# Mutating a minibinder against a DUF3303 domain-containing protein

The target was a DUF3303 domain-containing protein from unclassified Gemmatimonadota.

Target sequence: MAHVVLEIWSTVADSERAAYMDRARERQAALQGLGVSYWIFERSDAPGEMVQYLEARDSARLEEARALVSQLPGEREILLHQLEL

Starting binder: MAEPFARFDDLSPELRELLLERMRTTRPVRNDDGEPVYAFRYTDPDSGRVIVILARQVGDRFTFEAFEAEES

Modelled complex:
């Protein structure tokens, strides 16, 4: 079964970083029971460019995760499909 | 020139070394209870395909998953 990933991009001003991280902690808590992995990165070459990854074992789990995370205005979502042979 | 790949193990040794070096210089923000994870976004110059590689570090070893981005 191929995993799926939701990639969520944001541009986060310095003044918004604390709120961004608070929301990220809320998202992690909401996702903890779904078997969905959650990671946050900041681009090393572009401070303030943030990306979150939600990785699920299938689309049904990913859809449940999307319902929990309450997508915000300005977030850009990209769906990723696992490459398999 | 980079080639499209089907599996991470099919990458040239030189490309794998570049990805590993970039992982040493990248600082993820962890919000789970797993091992550190690194993310790389790579656009194949010949095909335009966008590949994201998630690498998990387990001790001194890395495991890799590769994903292709979908454009709507």
């Amino acid at each position: 079964m191929a995993h799926v990933v939701l990639e969520i991009w944001s541009t986060v001003a310095d003044s918004e970083r604390a709120a961004y991280m608070d929301r990220a902690r809320e998202r992690q808590a909401a996702l903890q029971g779904l078997g969905v992995s959650y990671w946050i990165f900041e681009r090393s070459d572009a401070p303030g460019e943030m990306v979150q990854y939600l990785e699920a074992r299938d689309s049904a789990r990913l859809e449940e995760a999307r319902a929990l995370v309450s997508q915000l205005p300005g977030e850009r979502e990209i769906l990723l499909h696992q490459l398999e042979l | 020139m980079a080639e499209p790949f089907a599996r991470f193990d099919d990458l040239s040794p030189e490309l794998r070394e570049l990805l590993l070096e970039r992982m040493r210089t990248t600082r993820p923000v962890r919000n789970d209870d797993g091992e550190p994870v690194y993310a790389f976004r790579y656009t194949d110059p010949d095909s335009g395909r966008v590949i994201v590689i998630l690498a998990r570090q387990v001790g001194d070893r890395f495991t890799f998953e590769a994903f292709e981005a979908e454009e709507s």

Every structure here was computed rather than measured, so take each effect on binding as a prediction.

Trial 1. We begin with two binder mutations, F5→W and L54→F. According to the prediction, this variant bound better than the starting design, and it became the parent. On the binder's second strand, L54 had rested against target W39 and Y53. The larger phenylalanine kept both and also reached target V5, plausibly filling that hydrophobic patch more fully. Loop position 5 made no lasting contact before or after.

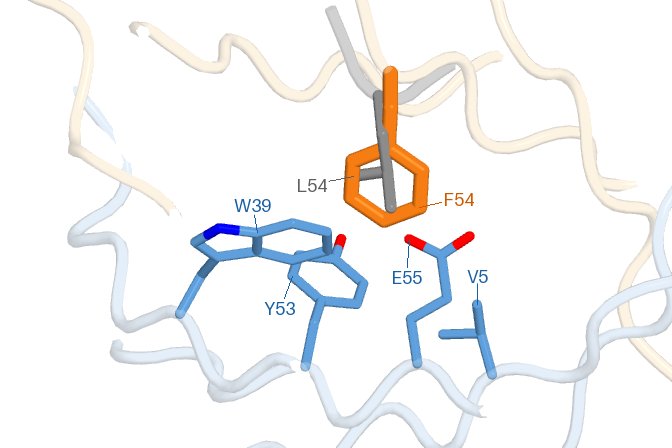
L54→F beside target V5, W39, Y53 and E55, with the old side chain gray, the new one orange and target residues blue. Here and below, any dashes link polar atoms that lie close in one sampled model; the text goes by what most predictions agree on, which may be fewer bonds.

Trial 2. Next came A39→G and A69→L. The predicted effect on affinity was strongly detrimental, and the parent stayed. Binder A39, on the first strand, had lain against target F41 and Y53, and A69, on the third, against target L80. Glycine can loosen a strand and leucine can crowd a tight space, but the variant could not be placed reliably on the target, so both explanations remain guesses.

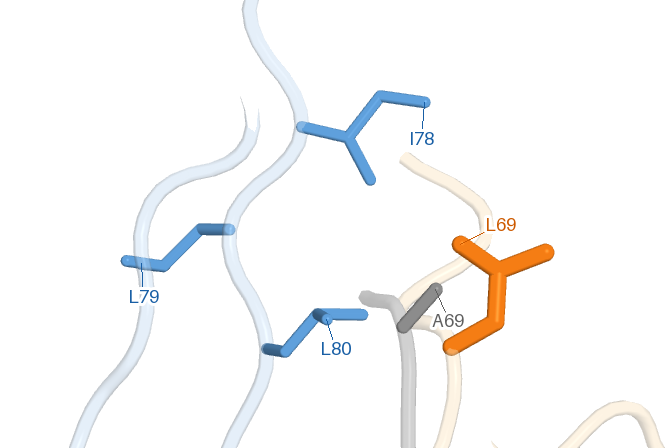
A69→L with target I78, L79 and L80.

Trial 3. For P4→G with E65→M, modelled affinity showed a large improvement, and both mutations were carried forward. On the third strand, binder E65 had held its negative charge near target E55. Methionine removed that likely repulsion and settled against target H3 and E55. In the N-terminal loop, G4 made a backbone hydrogen bond to target Q82, where proline had made no regular contact. Binder W5 also now met target W39, while L11 and I53 reached target L85. Either mutation, or both, could account for the gain.

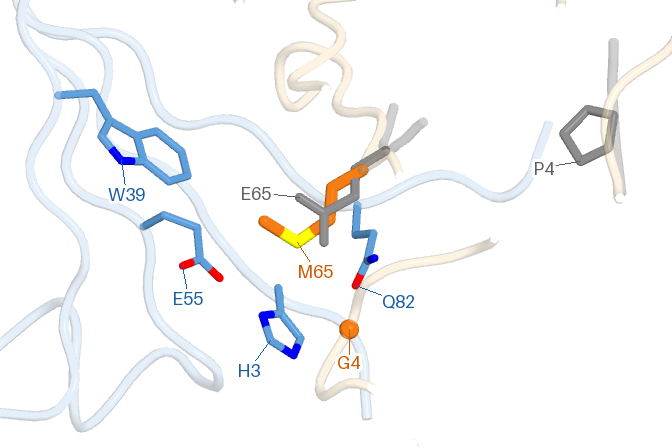
E65→M and P4→G with target H3, W39, E55 and Q82.

Trial 4. With D32→G and A69→S, predicted binding held about steady, and the parent was kept. Binder loop residue D32 gave up a hydrogen bond to target Q28, and serine, like alanine, only grazed target L79 and L80. A backbone hydrogen bond from binder E70 to target L79 also disappeared. Apparently neither bond was essential.

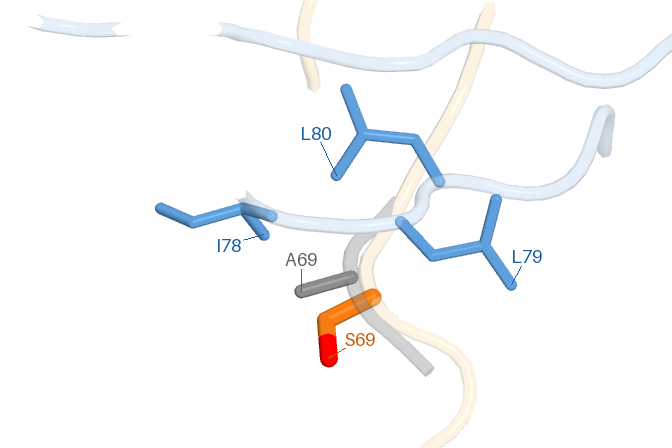
A69→S with target I78, L79 and L80.

Trial 5. The variant carrying L11→F and F54→L was predicted to bind far worse than the parent and was dropped. Binder position 11 still touched target L85, although binder I53 and F64 no longer did. Leucine at 54 fell short of target V5. The loss could therefore have come from either patch.

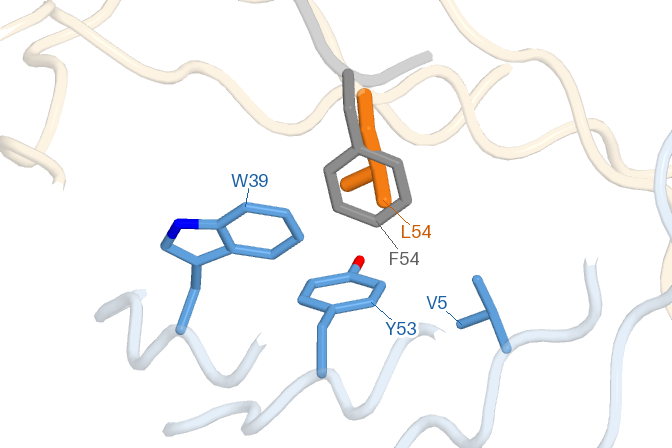
F54→L with target V5, W39 and Y53.

Trial 6. For M65→I alone, essentially no effect on affinity was expected, and methionine stayed. Isoleucine kept the contact with target H3 and exchanged target E55 for Q82, while binder F67 took up the contact with E55. This suggests that the position can accept more than one uncharged, aliphatic side chain.

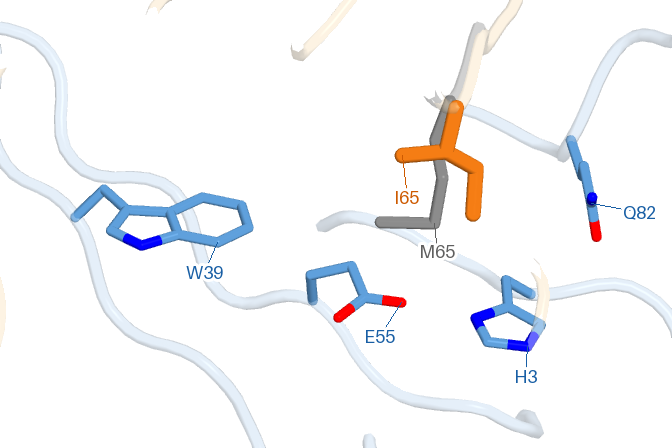
M65→I with target H3, W39, E55 and Q82.

Trial 7. G4→S with F67→Y brought a steep decline in computed affinity, leaving the parent in place. Serine lost the backbone hydrogen bond to target Q82. On the third strand, binder F67 had nestled among target H3, V4, V5, L80, H81 and Q82. Tyrosine lost V4 but formed a hydrogen bond with target E55. Burying a hydroxyl may have cost more than that bond repaid, though the serine could also be responsible.

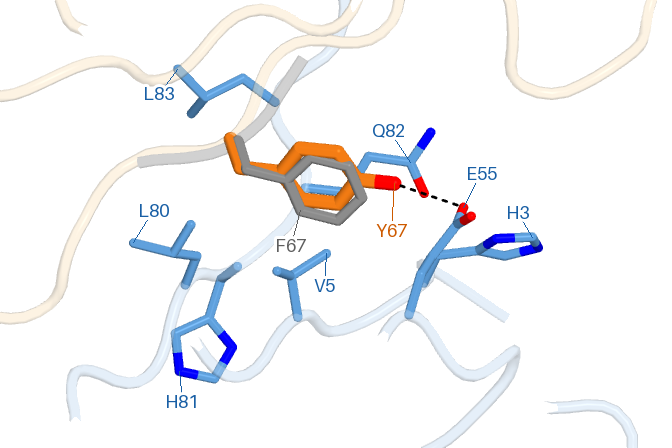
F67→Y with target H3, V5, E55, L80, H81, Q82 and L83.

Trial 8. With D44→L, predicted binding improved, and this variant became the parent. Neither side chain at this first-strand position made persistent contact with the target, so the contacts do not explain the gain. Leucine suits a strand better than aspartate does and removes a negative charge, but any such indirect benefit is conjecture.

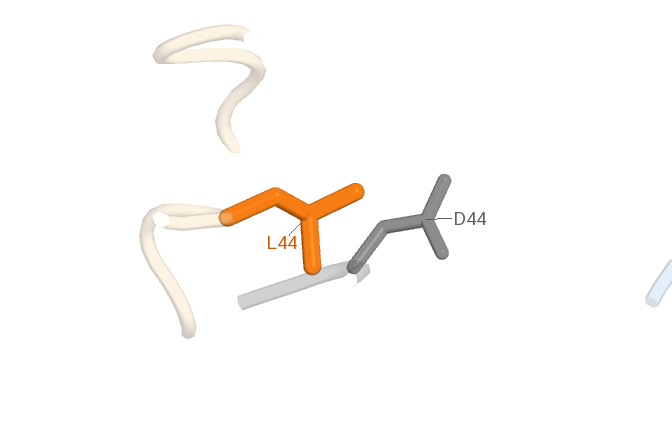
D44→L, with no target residue near enough to be drawn.

Trial 9. According to the prediction, the D32→Y, F54→Y variant bound much more weakly than the parent, which we retained. Binder Y32 leaned on target Q28. Y54 formed a hydrogen bond with target E7 and lay against F41 and Y53, leaving V5 and W39, and the whole binder shifted. The hydroxyl may have drawn the ring away from its hydrophobic seat, although Y32 could have contributed.

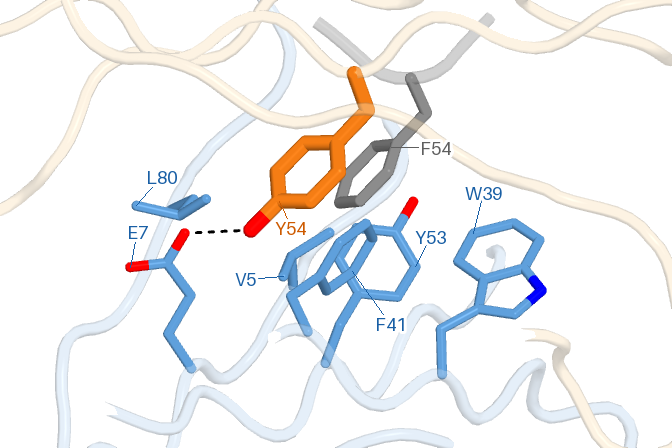
F54→Y with target V5, E7, W39, F41, Y53 and L80.

Trial 10. The modelled effect of N31→D and M65→R on affinity was severely detrimental, and neither was kept. Binder loop position 31 only brushed the target in either form. R65 made a salt bridge with target E55 and a hydrogen bond with target H3, but binder W5 came away from target W39. Notice that an attractive charge pair did not ensure a better prediction. Arginine may have disturbed the nearby packing, or the new aspartate may have been costly.

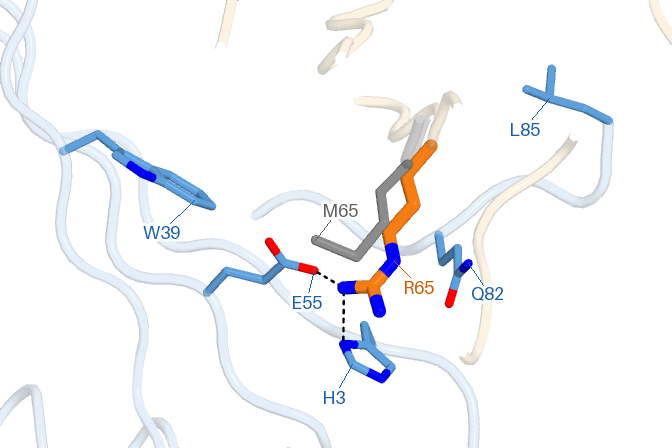
M65→R with target H3, W39, E55, Q82 and L85.

Trial 11. For E3→K with Y38→F, predicted affinity showed no real departure from the parent, which stayed. Binder position 3 remained at the fringe near target H3, and position 38 scarcely met target F41. Elsewhere, binder R30 gained a backbone hydrogen bond to target I40 but approached the like charge of target R17, changes that may have offset each other.

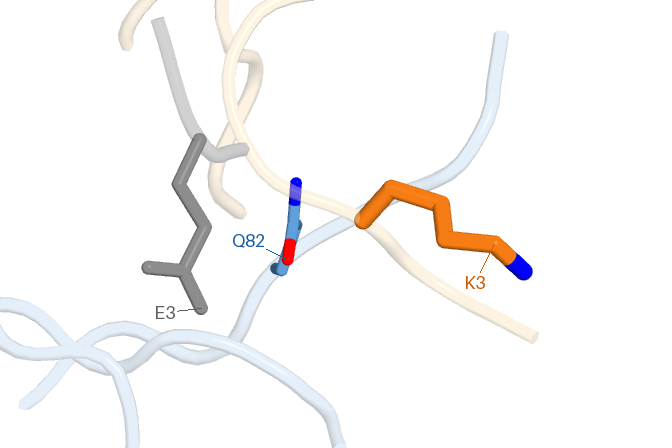
E3→K with target Q82, the old binder overlaid on the new pose.

Trial 12. With E71→Q, computed binding stayed about level, and the parent was unchanged. This residue in the binder's C-terminal tail had no regular partner on the target, charged or neutral, which fits the outcome.

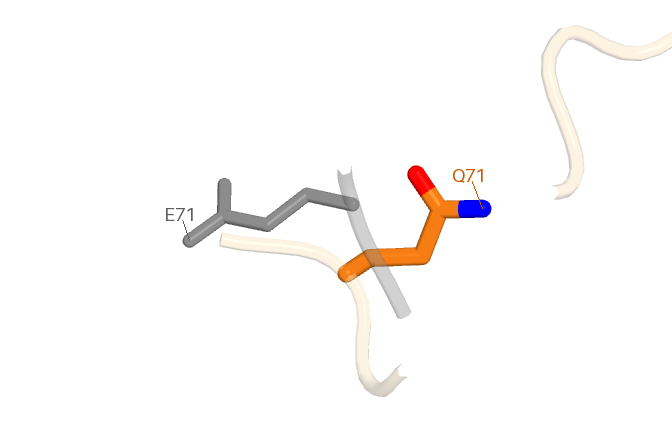
E71→Q, with no target residue close enough to show.

Trial 13. The W5→L, M65→H variant was predicted to bind far less well than the parent and was set aside. Binder W5 had lain against target W39, and M65 against target E55. Neither replacement held a contact. Leucine probably lacked tryptophan's reach, and histidine is more polar and less pliable than methionine, but their separate costs are unknown.

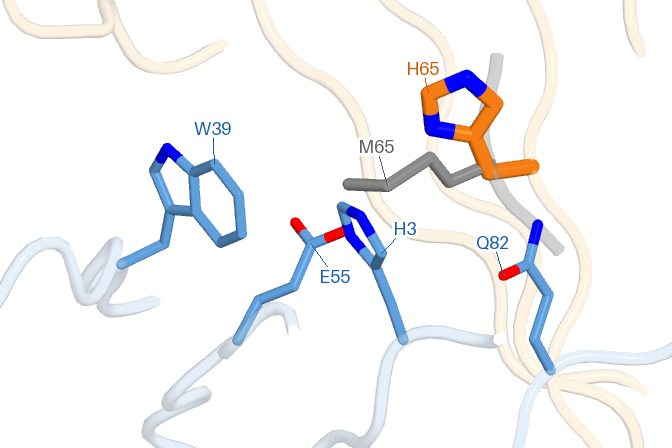
M65→H with target H3, W39, E55 and Q82.

Trial 14. For N31→D with F54→L, the expected effect on affinity was markedly detrimental, so the parent stood. Binder L54 again missed target V5, while D31 kept only a glancing contact with target W39. Each mutation had already appeared in another poorly rated pair, so both were suspect.

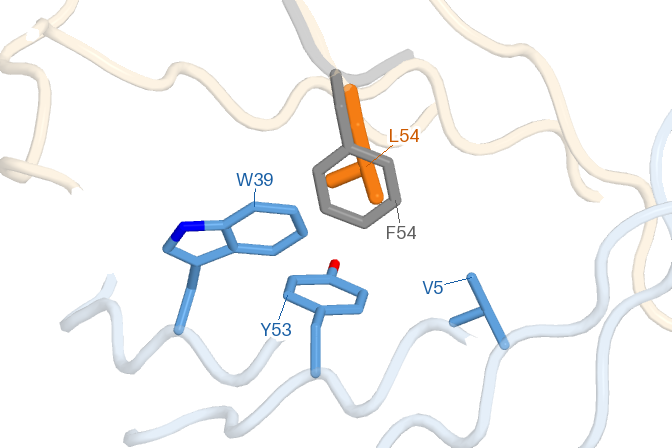
F54→L beside target V5, W39 and Y53.

Trial 15. G4→S with I51→T gave a decline in modelled affinity, and we kept the parent. Serine touched target H3 but again lacked the hydrogen bond to Q82. On the second strand, binder I51 had pressed against target L83, which the smaller, more polar threonine hardly reached. Either loss could have mattered.

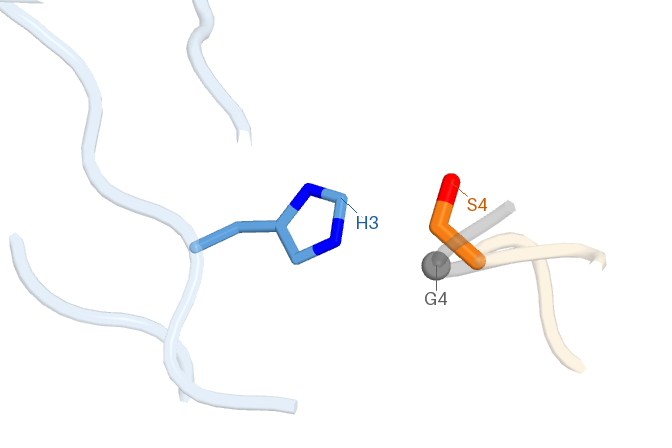
G4→S with target H3.

Trial 16. With F54→L and E71→D, predicted binding weakened sharply, and the variant was discarded. Binder position 71 stayed clear of the target, while L54 once more lost target V5. Binder R41 and I51 also slipped off target W9 and L83, respectively. Because the tail mutation was conservative, and every return to leucine had accompanied a large predicted loss, position 54 was the likely cause.

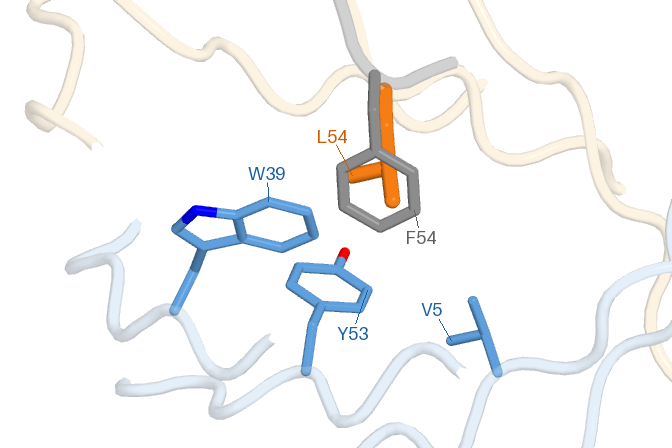
F54→L among target V5, W39 and Y53.

Trial 17. According to the prediction, the F67→V, S72→Y variant bound worse than the parent, which remained. Binder V67 still touched target V5, L80, H81 and Q82 but no longer reached H3 or V4. Terminal position 72 found no lasting partner in either form, so an underfilled pocket at 67 is the more natural explanation.

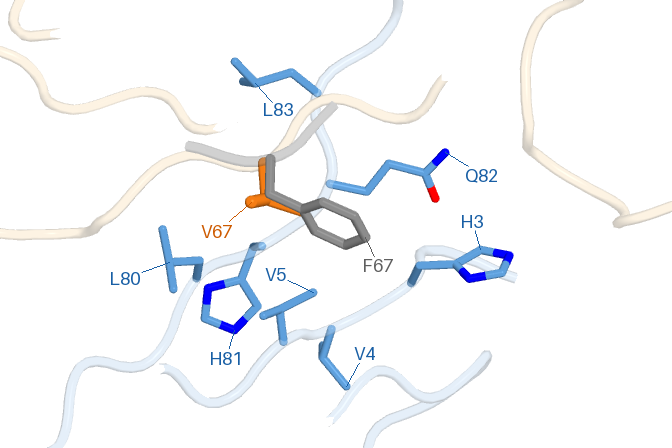
F67→V with target H3, V4, V5, L80, H81, Q82 and L83.

Trial 18. Restoring two starting residues, G4→P and W5→F, had a strongly detrimental effect on computed affinity, and the parent was retained. This time binder P4 kept the backbone hydrogen bond to target Q82, so that bond alone was evidently insufficient. F5, like leucine earlier, lost target W39. That points toward tryptophan, although proline's stiffening of the loop may also have counted.

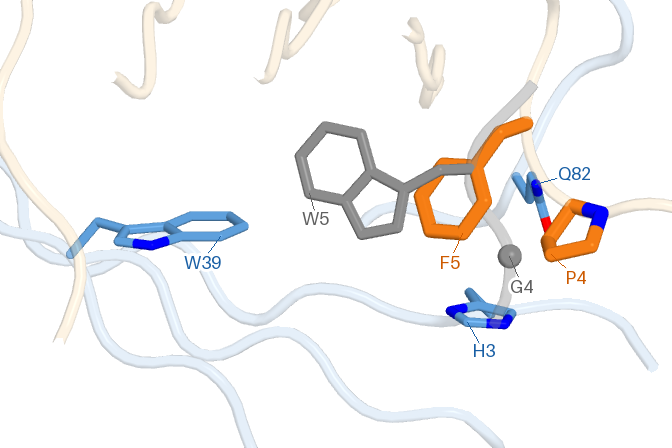
G4→P and W5→F with target H3, W39 and Q82.

Trial 19. For E71→A with S72→D, predicted affinity did not depart appreciably from the parent, and neither mutation was adopted. Both binder tail positions again lacked sustained contact with the target, which probably explains their tolerance.

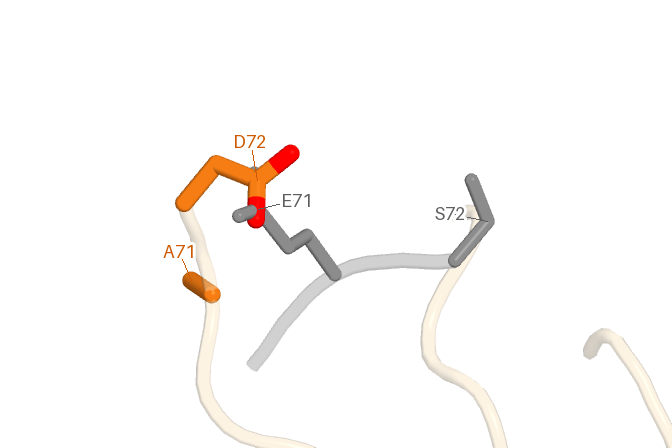
E71→A and S72→D, the old binder overlaid on the new pose, with no target residue near enough to be drawn.

The best design overall was that of trial 8, carrying P4→G, F5→W, D44→L, L54→F and E65→M. It had a confidently modelled interface and was predicted to bind far better than the starting design.

Final binder: MAEGWARFDDLSPELRELLLERMRTTRPVRNDDGEPVYAFRYTLPDSGRVIVIFARQVGDRFTFMAFEAEES

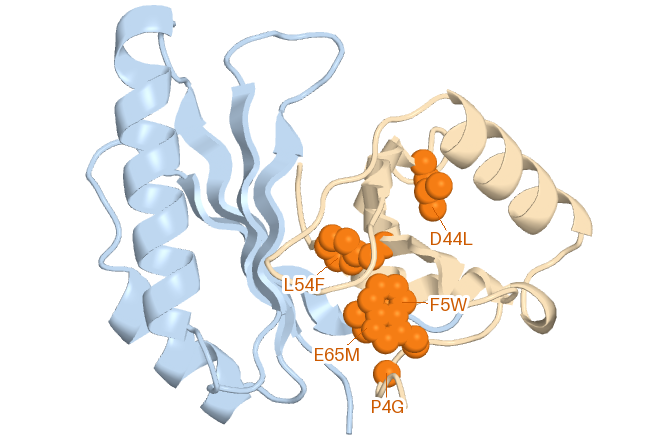
The whole final complex, with the target pale blue, the binder pale orange and side chains that differ from the start as orange spheres.

So what does this target want? The predictions favored a binder strand paired with the target's edge, through backbone hydrogen bonds from binder A66 to target L83 and from binder E68 to target H81, with hydrophobic side chains covering the neighbouring sheet. They favored phenylalanine at binder 54, against target V5, W39 and Y53, and at binder 67, between target residues 3–5 and 80–82. They also favored tryptophan at binder 5 against target W39, glycine at 4, and methionine or isoleucine at 65 near target E55. Leucine at binder 44 helped without an evident contact. Around this core, binder I51 covered target L83, several hydrophobic binder residues gathered around target L85, and binder R41 formed a salt bridge with target E7, a pairing never tested by mutation.

The predictions argued against smaller side chains or tyrosine at binder 54 and 67, charged or polar residues at 65, and the pairing of glycine at 39 with leucine at 69, although all of that evidence came from double mutations. New hydrogen bonds and salt bridges did not rescue variants that lost hydrophobic packing, and the binder's last two positions seemed to matter little.